The target is a DNA-binding transcriptional regulator of the HxlR family, from Bacillales.

Target sequence: MSDPNAQYGFNSKIFPCATELAISLLSGRWKMTIIWKLRDGKKRYGELKSSIPGITHKMLAQQLRELEEIGILQRYVYPVVPPKVEYELTALGHGLTPILEQLDQWGEHFRLPERESLLSNR

Starting nanobody (VHH), numbered sequentially along the chain: EVQLVESGGGLVQPGGSLRLSCAASGGTRSIIFSGWFRQAPGKEREFVAAIALSSGSPAYADSVKGRFTISADNSKNTAYLQMNSLKPEDTAVYYCAKNNINFRQDWGQGTLVTVSS

The two are predicted to dock like this:
């Protein structure tokens, strides 16, 4: 049942090292883009969706839920009519932005496929 | 369960310096990140700085890079924000934030920093 040699786990998955865990938690195009869009402040759901070309409602809702479970962002629900919902990076989430910048810089060595969504400045 | 107490705020002239402290008590063994956010009157809360407690790797908002330095003393469960070259636009209530092992963010009560001539 248990694996006493397991080093790293999250949500019933076991990983042999911290880097593999981190990559698994952040994998996919959308998570890094969402983190990047939130770096300048909290945003409403609609603001996020409109700022990420090609993301569907279903995909954005799923990705936000997963990021909240990890602890990278927090969801705030305000008791107004209509309900106001905002998303904000945590200190943990903000800690990722310098790492993402370094990954982007390393990835420039392989420029032929460009990463448009993470940097959005293109 | 975690109690966060900020200190070090006050009134300072433009160009001056302040050092904020955030002491944590209670269930602190799981904290992995400490950070600072600020909220000016009538404005939305914004990120200022964060530090990974295990590595000391910092992150800063662009508006404070080169002027503010975040640090931590894990033996005292305390994070620090050294604020130099302060500007009137740095006037805000500064909130300490810390994440625990469950990735929940705890908040302090805030400390006021006023920068005015």
């Amino acid at each position: 049942m248990s694996d006493p040699n397991a080093q790293y786990g999250f949500n019933s998955k076991i990983f042999p090292c911290a880097t593999e865990l981190a990559i698994s938690l952040l994998s996919g195009r959308w998570k890094m883009t969402i983190i990047w869009k939130l770096r300048d402040g909290k945003k409403r759901y609609g603001e996020l969706k409109s700022s990420i070309p090609g993301i569907t409602h279903k995909m954005l809702a799923q990705q936000l839920r997963e990021l909240e479970e990890i602890g990278i962002l927090q969801r705030y629900v305000y008791p107004v009519v209509p309900p106001k919902v905002e998303y904000e990076l945590t200190a943990l989430g903000h800690g990722l932005t310098p790492i993402l910048e370094q990954l982007d810089q390393w990835g420039e060595h392989f420029r032929l496929p460009e990463r448009e969504s993470l940097l959005s400045n293109r | 369960e975690v109690q966060l107490v900020e200190s070090g705020g006050g009134l300072v002239q433009p160009g001056g310096s302040l050092r904020l402290s955030c002491a944590a008590s209670g269930g602190t063994r799981s904290i992995i990140f400490s950070g600072w956010f600020r909220q000016a009157p009538g404005k939305e809360r914004e990120f200022v700085a964060a530090i990974a407690l295990s590595s000391g790797s910092p992150a800063y908002a662009d508006s404070v890079k080169g002027r503010f330095t975040i640090s931590a003393d894990n033996s005292k469960n305390t994070a620090y924000l050294q604020m130099n070259s302060l500007k009137p636009e740095d006037t805000a209530v500064y909130y300490c934030a810390k994440n625990n092992i469950n990735f929940r963010q705890d908040w302090g009560q805030g400390t006021l920093v006023t920068v005015s001539s």

Every structure and binding outcome here is a computed prediction, and none has been measured.

Would the binder be expected to bind better or worse after Ala52→Leu + Asn99→His?

Result: Worse, apparently. In the binder's CDR3 loop, Asn99 rests against target Leu92 and hydrogen-bonds to its backbone. Histidine bonds to the backbone of target Gly71 instead, while touching Gly71, Thr90 and Leu92. Position 52, in CDR2, makes no lasting contact either way. The new bond may be a poor exchange here, though neither swap is tested alone. The starting design remains the baseline.

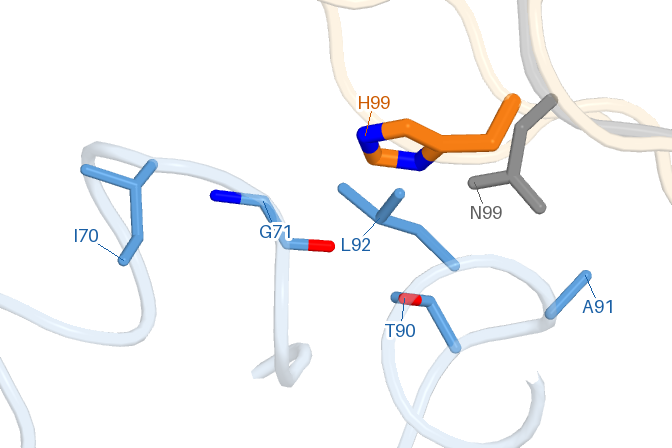
Asn99→His, with the old side chain in gray, the new in orange, and target residues including Gly71, Thr90 and Leu92 in blue. These views use one predicted model apiece and draw its polar contacts as dashes; the text follows the consensus of the predictions, so the two can differ.

Does Phe103→Leu + Gln105→Thr make this binder stickier to the target?

Result: No, it is predicted to be far less sticky. In the baseline's CDR3, Phe103 lies against target Phe10, Ile70, Gly71 and Leu92, while Gln105 touches target Thr90 and hydrogen-bonds to the Ala91 backbone. The mutant cannot be placed reliably on the target, perhaps because both replacements have less reach.

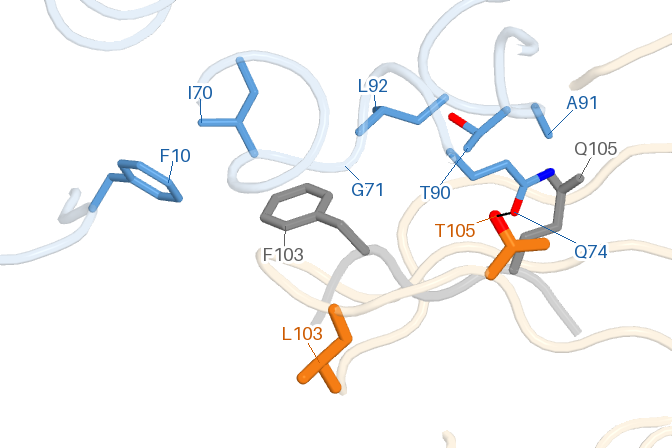
Phe103→Leu + Gln105→Thr beside target Phe10, Ile70, Thr90 and Ala91.

Gain, loss or no change from Phe33→Ile + Ser34→Lys?

Result: A large predicted loss. In CDR1, Phe33 covers Ala91, Leu92 and Gly95 on a target helix, and its neighbor Ser34 only grazes Ala91. No convincing binding arrangement emerges for the mutant. A long, charged lysine may be hard to accommodate so near this nonpolar patch.

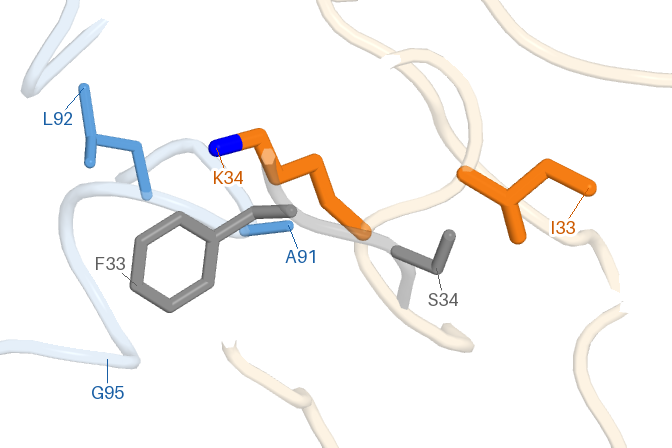
Phe33→Ile + Ser34→Lys laid onto the baseline pose, by target Ala91, Leu92 and Gly95.

Does Phe33→Leu + Ser34→Ile + Gly35→Asn + Phe103→Ser raise, lower or preserve binding?

Result: It lowers predicted binding sharply. The binder gives up two aromatic rings that touch target Leu92, and adds bulk at positions 34 and 35, which skim target Ala91. Lost packing and crowding are both plausible, but the modelled complex is too uncertain to separate them.

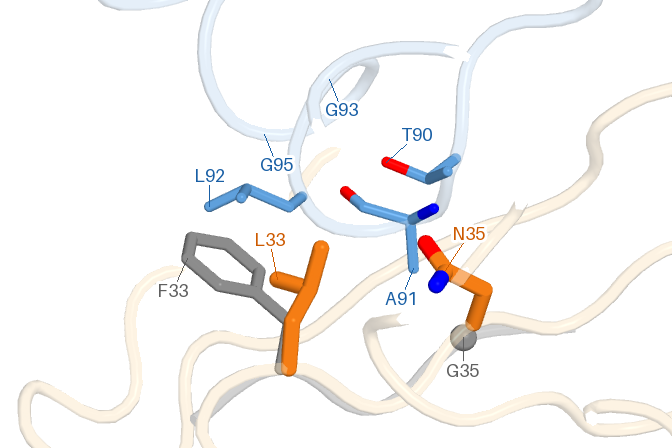
Phe33→Leu + Gly35→Asn laid onto the baseline pose, near target Ala91, Leu92 and Gly95.

Can you tell whether Phe103→Trp + Gln105→Asp damages the interface?

Result: Yes, predicted binding suffers badly, and the binder finds no dependable position. Tryptophan keeps binder position 103 aromatic but may be too broad for the patch around target Phe10 and Ile70. Aspartate shortens the binder side chain that reaches the target's Ala91 backbone and gives it a charge. Either could be responsible.

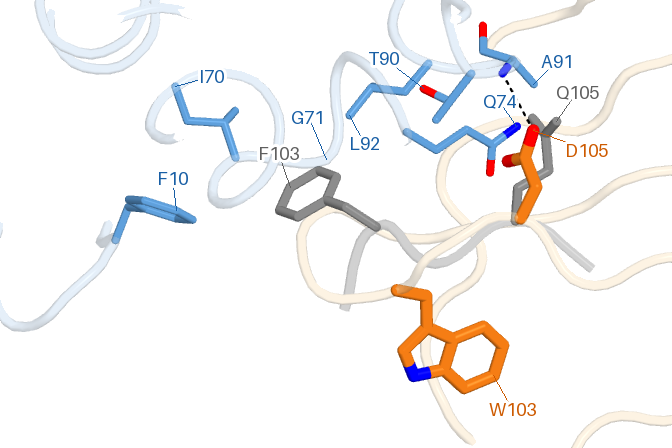
Phe103→Trp + Gln105→Asp with target Phe10, Ile70, Thr90 and Ala91.

Can Ser34→Thr + Asn99→Thr be regarded as beneficial for engaging the target?

Result: No, it is predicted to be detrimental. Binder position 34 still just brushes target Ala91. Thr99 keeps the binder against target Leu92 but loses the backbone hydrogen bond, possibly because its hydroxyl cannot reach as far as an amide. A new salt bridge from binder Lys65 to target Glu101 does not make up the difference.

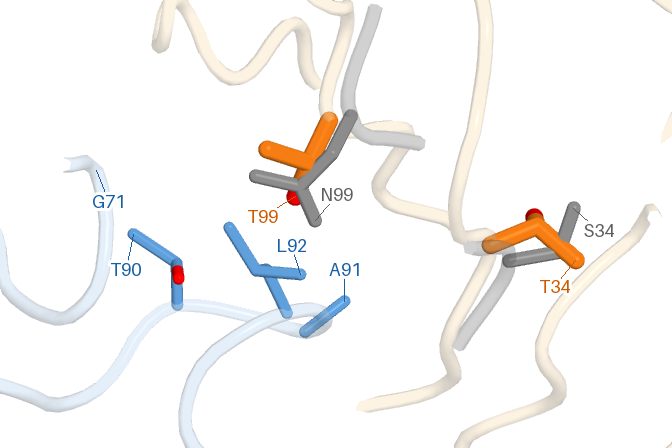
Ser34→Thr + Asn99→Thr near target Thr90, Ala91 and Leu92.

Would the binder bind better or worse after Asn99→Asp + Phe103→Tyr?

Result: Worse, according to the prediction. Binder Asp99 hydrogen-bonds to the target backbone at Ala91 and Leu92, but binder Gln105 loses its bond to Ala91. The tyrosine makes no consistent contact, so its hydroxyl may suit the nonpolar patch poorly. Elsewhere, binder Lys65 pairs with target Glu101, while binder Asp62 approaches target Asp40, a possible source of repulsion.

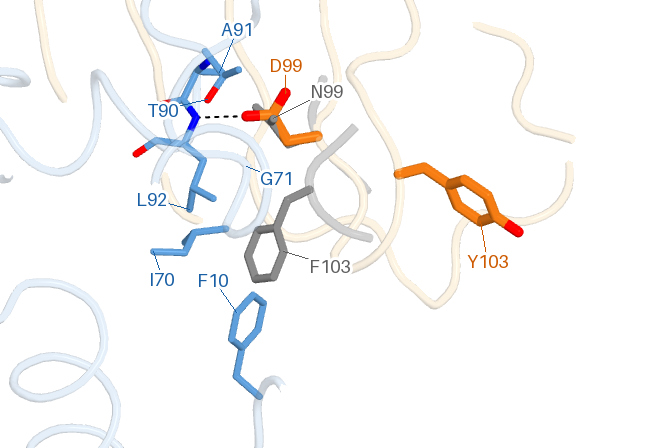
Asn99→Asp + Phe103→Tyr beside target Phe10, Ile70, Ala91 and Leu92.

Does Ala50→Gly + Pro58→Gly + Phe103→Ser + Gln105→Arg make the binder stickier?

Result: No, the computed binder is much less sticky and has no clear placement. In CDR2, Ala50 normally rests on target Ala91 and Pro58 lightly touches target Pro98. Glycines remove those side chains and may loosen the backbone, while CDR3 loses both a packing ring and a hydrogen-bonding amide.

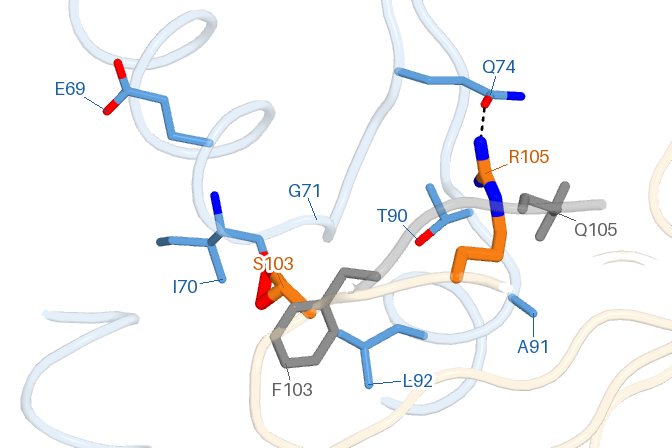
Phe103→Ser + Gln105→Arg near target Ile70, Gln74, Thr90 and Leu92.

Gain, loss or no change from Asn99→Trp + Phe103→Ser?

Result: A heavy loss in modelled binding, with no trustworthy complex to inspect. Both original CDR3 residues touch target Leu92. Tryptophan may crowd the spot where asparagine bonds to the backbone, and small, polar serine is an unlikely substitute for phenylalanine's nonpolar packing.

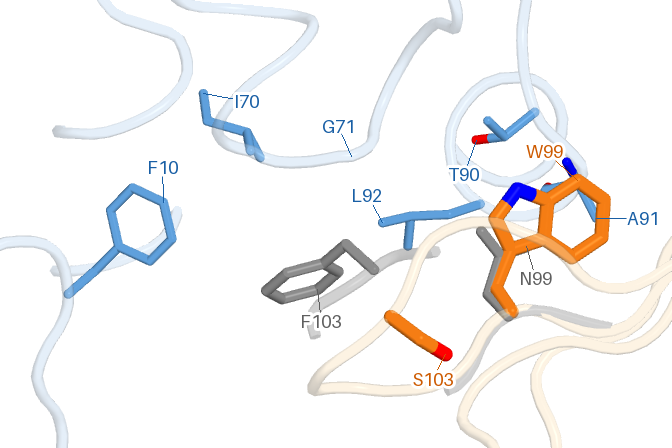
Asn99→Trp + Phe103→Ser laid onto the baseline pose, with target Phe10, Ile70 and Leu92.

Does Arg29→Ser + Phe33→Ala + Asn99→His + Asn100→Ser raise, lower or preserve binding?

Result: It roughly preserves predicted binding. Binder Ala33 keeps only target Leu92 of the ring's former partners, and binder His99 again shifts the backbone hydrogen bond to target Gly71. Binder Ala50 picks up target His94, while binder positions 29 and 100 remain without firm contacts. The ring at 33 therefore looks dispensable in this combination. The starting design is still the baseline.

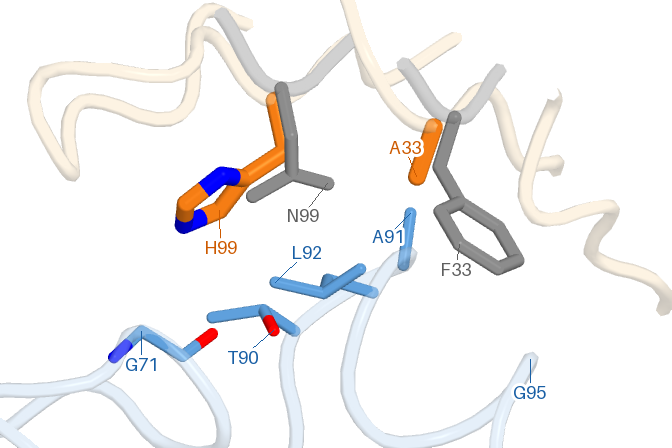
Phe33→Ala + Asn99→His beside target Gly71, Ala91, Leu92 and Gly95.

Can you tell whether Phe33→Ala + Asn102→Gly damages the interface?

Result: No, it is predicted to benefit binding, and this mutant becomes the baseline. Binder Ala33 lets go of target Gly95 but still meets Ala91 and Leu92, so a methyl group seems sufficient against this helix. In CDR3, Asn102 has no regular partner and its replacement only grazes target Glu69. The contacts do not explain the gain. A closer fit or a more easily bent loop might, but neither swap can take the credit alone.

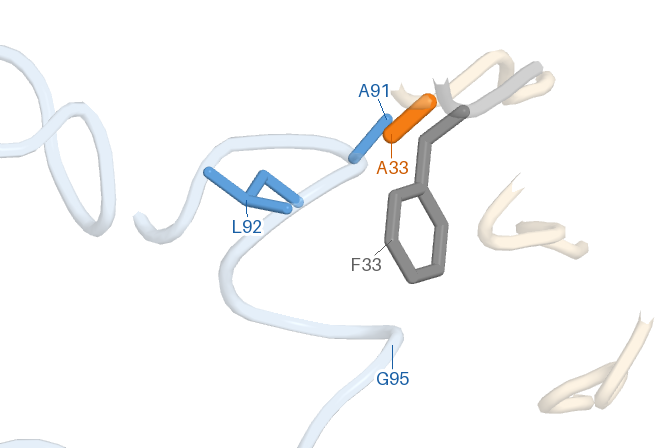
Phe33→Ala facing target Ala91, Leu92 and Gly95.

Can Ile101→Tyr + Gln105→Asp be regarded as beneficial for engaging the target?

Result: No, it is strongly detrimental in the prediction. In CDR3, tyrosine loses the contact that Ile101 makes with target Phe10. Binder Asp105 keeps glutamine's links to target Gln74, Thr90 and Ala91, and even adds a hydrogen bond to Gln74. However, binder Asn99 loses its bonds to target Thr90 and the Leu92 backbone. Extra contacts at one position can evidently accompany a poorer interface overall.

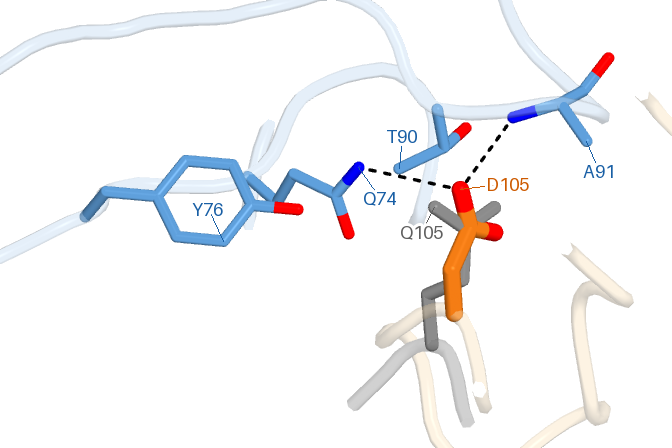
Gln105→Asp among target Gln74, Tyr76, Thr90 and Ala91.

Would binding be better or worse after Ile32→Val + Ala59→Thr + Gly102→Thr + Arg104→His?

Result: Worse, as modelled. In CDR1, the shorter Val32 scarcely reaches target Leu92, which isoleucine rests on. Binder Thr59 sits on target Pro98 as alanine does. Binder positions 102 and 104 lose faint contacts with target Glu68, Glu69, Gln74 and Arg75. Binder Phe103 takes over target Phe10 from binder Ile101 and also meets target Ile70, suggesting that CDR3 rearranges.

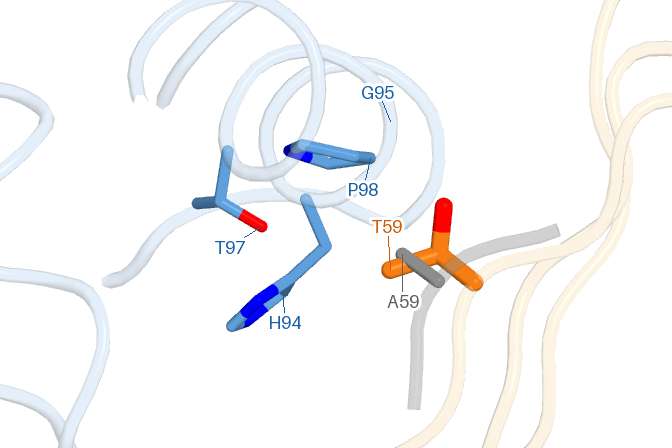
Ala59→Thr near target His94, Gly95, Thr97 and Pro98.

Does Ile32→Trp + Asn99→Leu make the binder stickier?

Result: No, it is expected to be far less sticky. In this baseline, binder Asn99 hydrogen-bonds to target Thr90 and the backbone of Ala91 and Leu92. Leucine lies against target Gly71, Thr90 and Leu92 but cannot form those bonds, possibly leaving polar groups covered and unpaired. Binder Trp32 also loses contact with target Leu92, as does binder Ile101 with target Phe10.

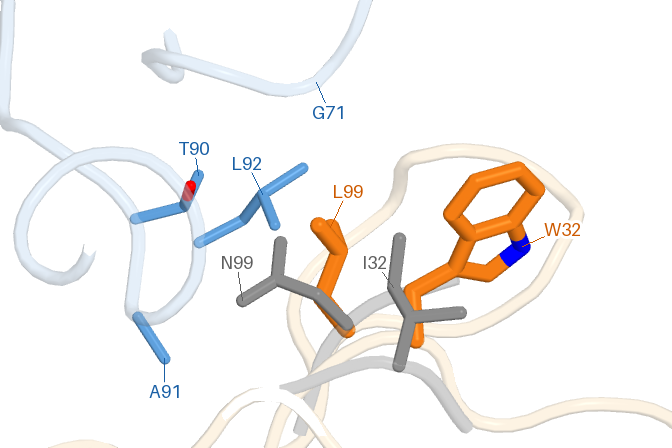
Ile32→Trp + Asn99→Leu beside target Gly71, Thr90, Ala91 and Leu92.

Gain, loss or no change from Ile32→Val + Ala52→Leu + Asn99→His + Asn100→Ser?

Result: A predicted gain, and all four swaps join the baseline. Binder Leu52 reaches target Gly95, which alanine does not, and Val32 keeps the binder's contact with target Leu92. Binder His99 leans on target Gly71 and Leu92 without asparagine's hydrogen bonds. Binder position 100 still has no settled partner, and Ile101 slips off target Phe10.

The same swaps at 52 and 99 lower predicted binding in the starting design, where binder Phe33 covers target Gly95. One reading is that removing the ring frees this spot for leucine, as glycine has no side chain to keep it off the helix. The other changes may also contribute.

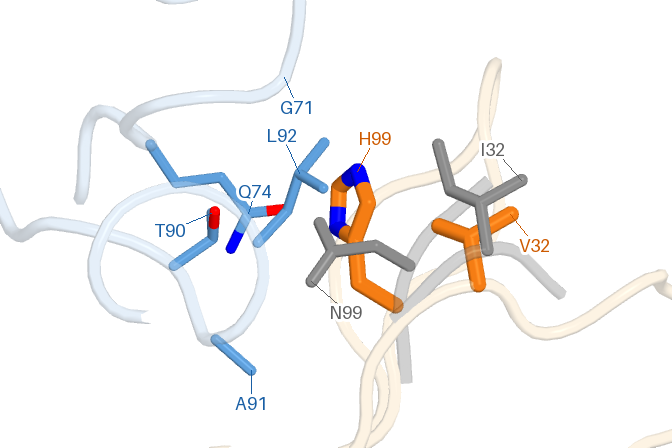
Ile32→Val + Asn99→His with target Gly71, Thr90 and Leu92.

Does Val32→Ile + Leu52→Ala + Gly102→Asn + Arg104→Lys raise, lower or preserve binding?

Result: It greatly lowers computed binding. Alanine at binder position 52 gives up target Gly95. Binder Arg104 lies along target Gln74 and hydrogen-bonds to the Arg75 backbone, whereas lysine merely brushes Gln74, so positive charge alone may not suffice. Binder position 32 keeps target Leu92, and position 102 has no firm contact either way. A new contact between binder Ala50 and target His94 does not compensate.

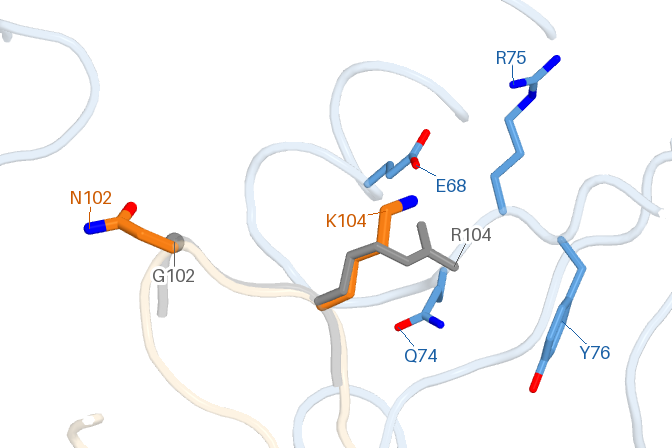
Gly102→Asn + Arg104→Lys near target Glu68, Gln74, Arg75 and Tyr76.

Can you tell whether Gly35→Pro + Pro58→Ala + Ile101→Pro + Gln105→Thr damages the interface?

Result: Yes, binding is expected to suffer severely, and the binder's placement becomes uncertain. Of these binder residues, only Gln105 is closely engaged in the baseline, at target Gln74, Thr90 and Ala91. Threonine may fall short of Ala91, and the new prolines could distort CDR1 and CDR3 by restricting their backbones.

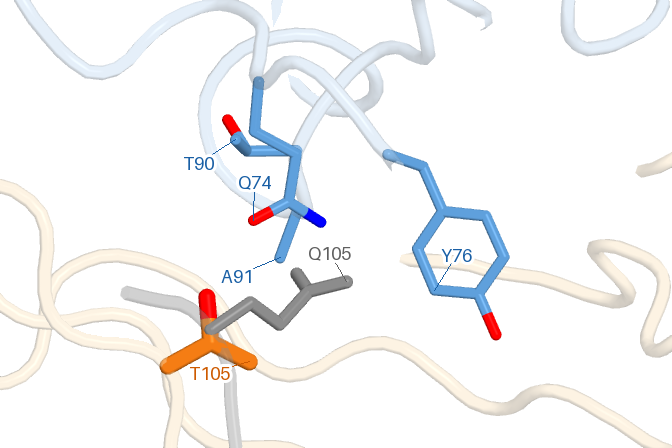
Gln105→Thr among target Gln74, Tyr76, Thr90 and Ala91.

Can Gly35→Glu + Leu52→Trp be regarded as beneficial for engaging the target?

Result: No, it is predicted to be very detrimental, with no credible bound arrangement. Binder Gly35 sits at the edge of target Ala91, and binder Leu52 already reaches target Gly95. Larger side chains may hold the binder away from this helix, and glutamate could also bury an unpaired charge.

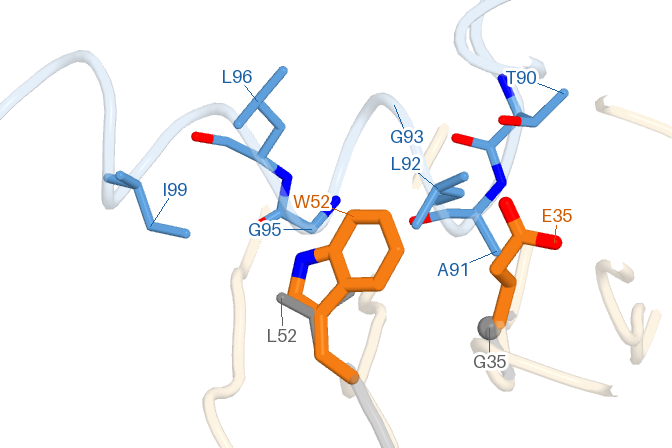
Gly35→Glu + Leu52→Trp laid onto the baseline pose, by target Ala91, Leu92, Gly95 and Ile99.

Would the binder bind better or worse after Gly35→Phe + His99→Thr + Phe103→Arg + Arg104→Ile?

Result: Far worse, by prediction, and the new contacts cannot be read with confidence. Isoleucine cannot reproduce the side-chain bond from binder Arg104 to the target's Arg75 backbone. Threonine may cover target Gly71 and Leu92 less well than histidine, and a ring at binder position 35 may crowd target Ala91. Binder Phe103 has no persistent target contact in this baseline, so its part is unclear.

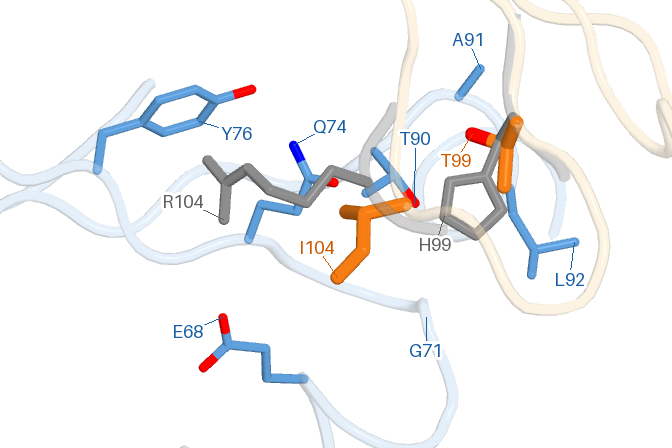
His99→Thr + Arg104→Ile laid onto the baseline pose, with target Gly71, Gln74 and Leu92.

The best design overall carries Phe33→Ala + Asn102→Gly together with Ile32→Val + Ala52→Leu + Asn99→His + Asn100→Ser. It is predicted to bind far better than the starting design, and its interface is modelled with confidence.

Final sequence: EVQLVESGGGLVQPGGSLRLSCAASGGTRSIVASGWFRQAPGKEREFVAAILLSSGSPAYADSVKGRFTISADNSKNTAYLQMNSLKPEDTAVYYCAKHSIGFRQDWGQGTLVTVSS

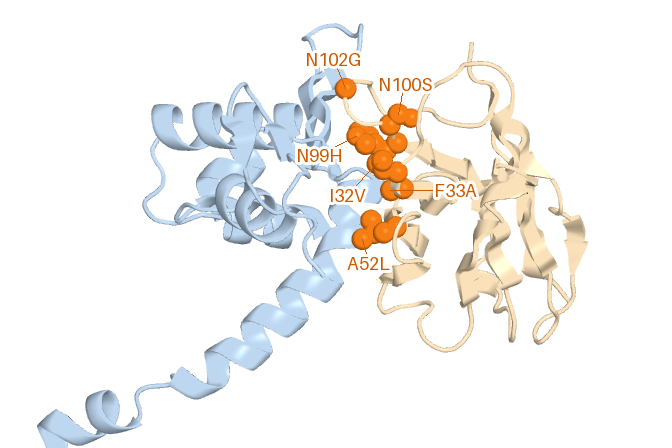
The final complex, with the target in pale blue, the binder in pale orange and side chains that differ from the start as orange spheres.

The predictions favor a binder that lays modest nonpolar side chains along the target helix from Ala91 to Pro98. Binder Val32, Ala33 and Ala50 cover target Ala91 and Leu92, binder Leu52 meets target Gly95, and binder Ala59 meets target Pro98. Leucine at 52 is favored in a combination that includes alanine at 33. At binder position 99, asparagine or histidine can serve beside target Leu92, depending on the surrounding swaps. CDR3 fares best with glycine at 102, arginine at 104 reaching target Gln74 and Arg75, and glutamine at 105 bonding to the target's Ala91 backbone.

The binder's framework, never varied here, supplies the rest. Its Phe37 and Phe47 lie against target His94, its Trp107 hydrogen-bonds to target Tyr76, and its Glu44 and Arg45 form salt bridges with target Lys42 and Glu88, respectively.

The predictions disfavor combinations that enlarge binder Ser34 or Gly35, put tryptophan at 32, 52 or 99, or replace Arg104 or Gln105. They also favor keeping binder Phe103, although its direct contacts fade in the final design. Because every mutant carries several swaps, these preferences are firmer for the combinations than for any single residue.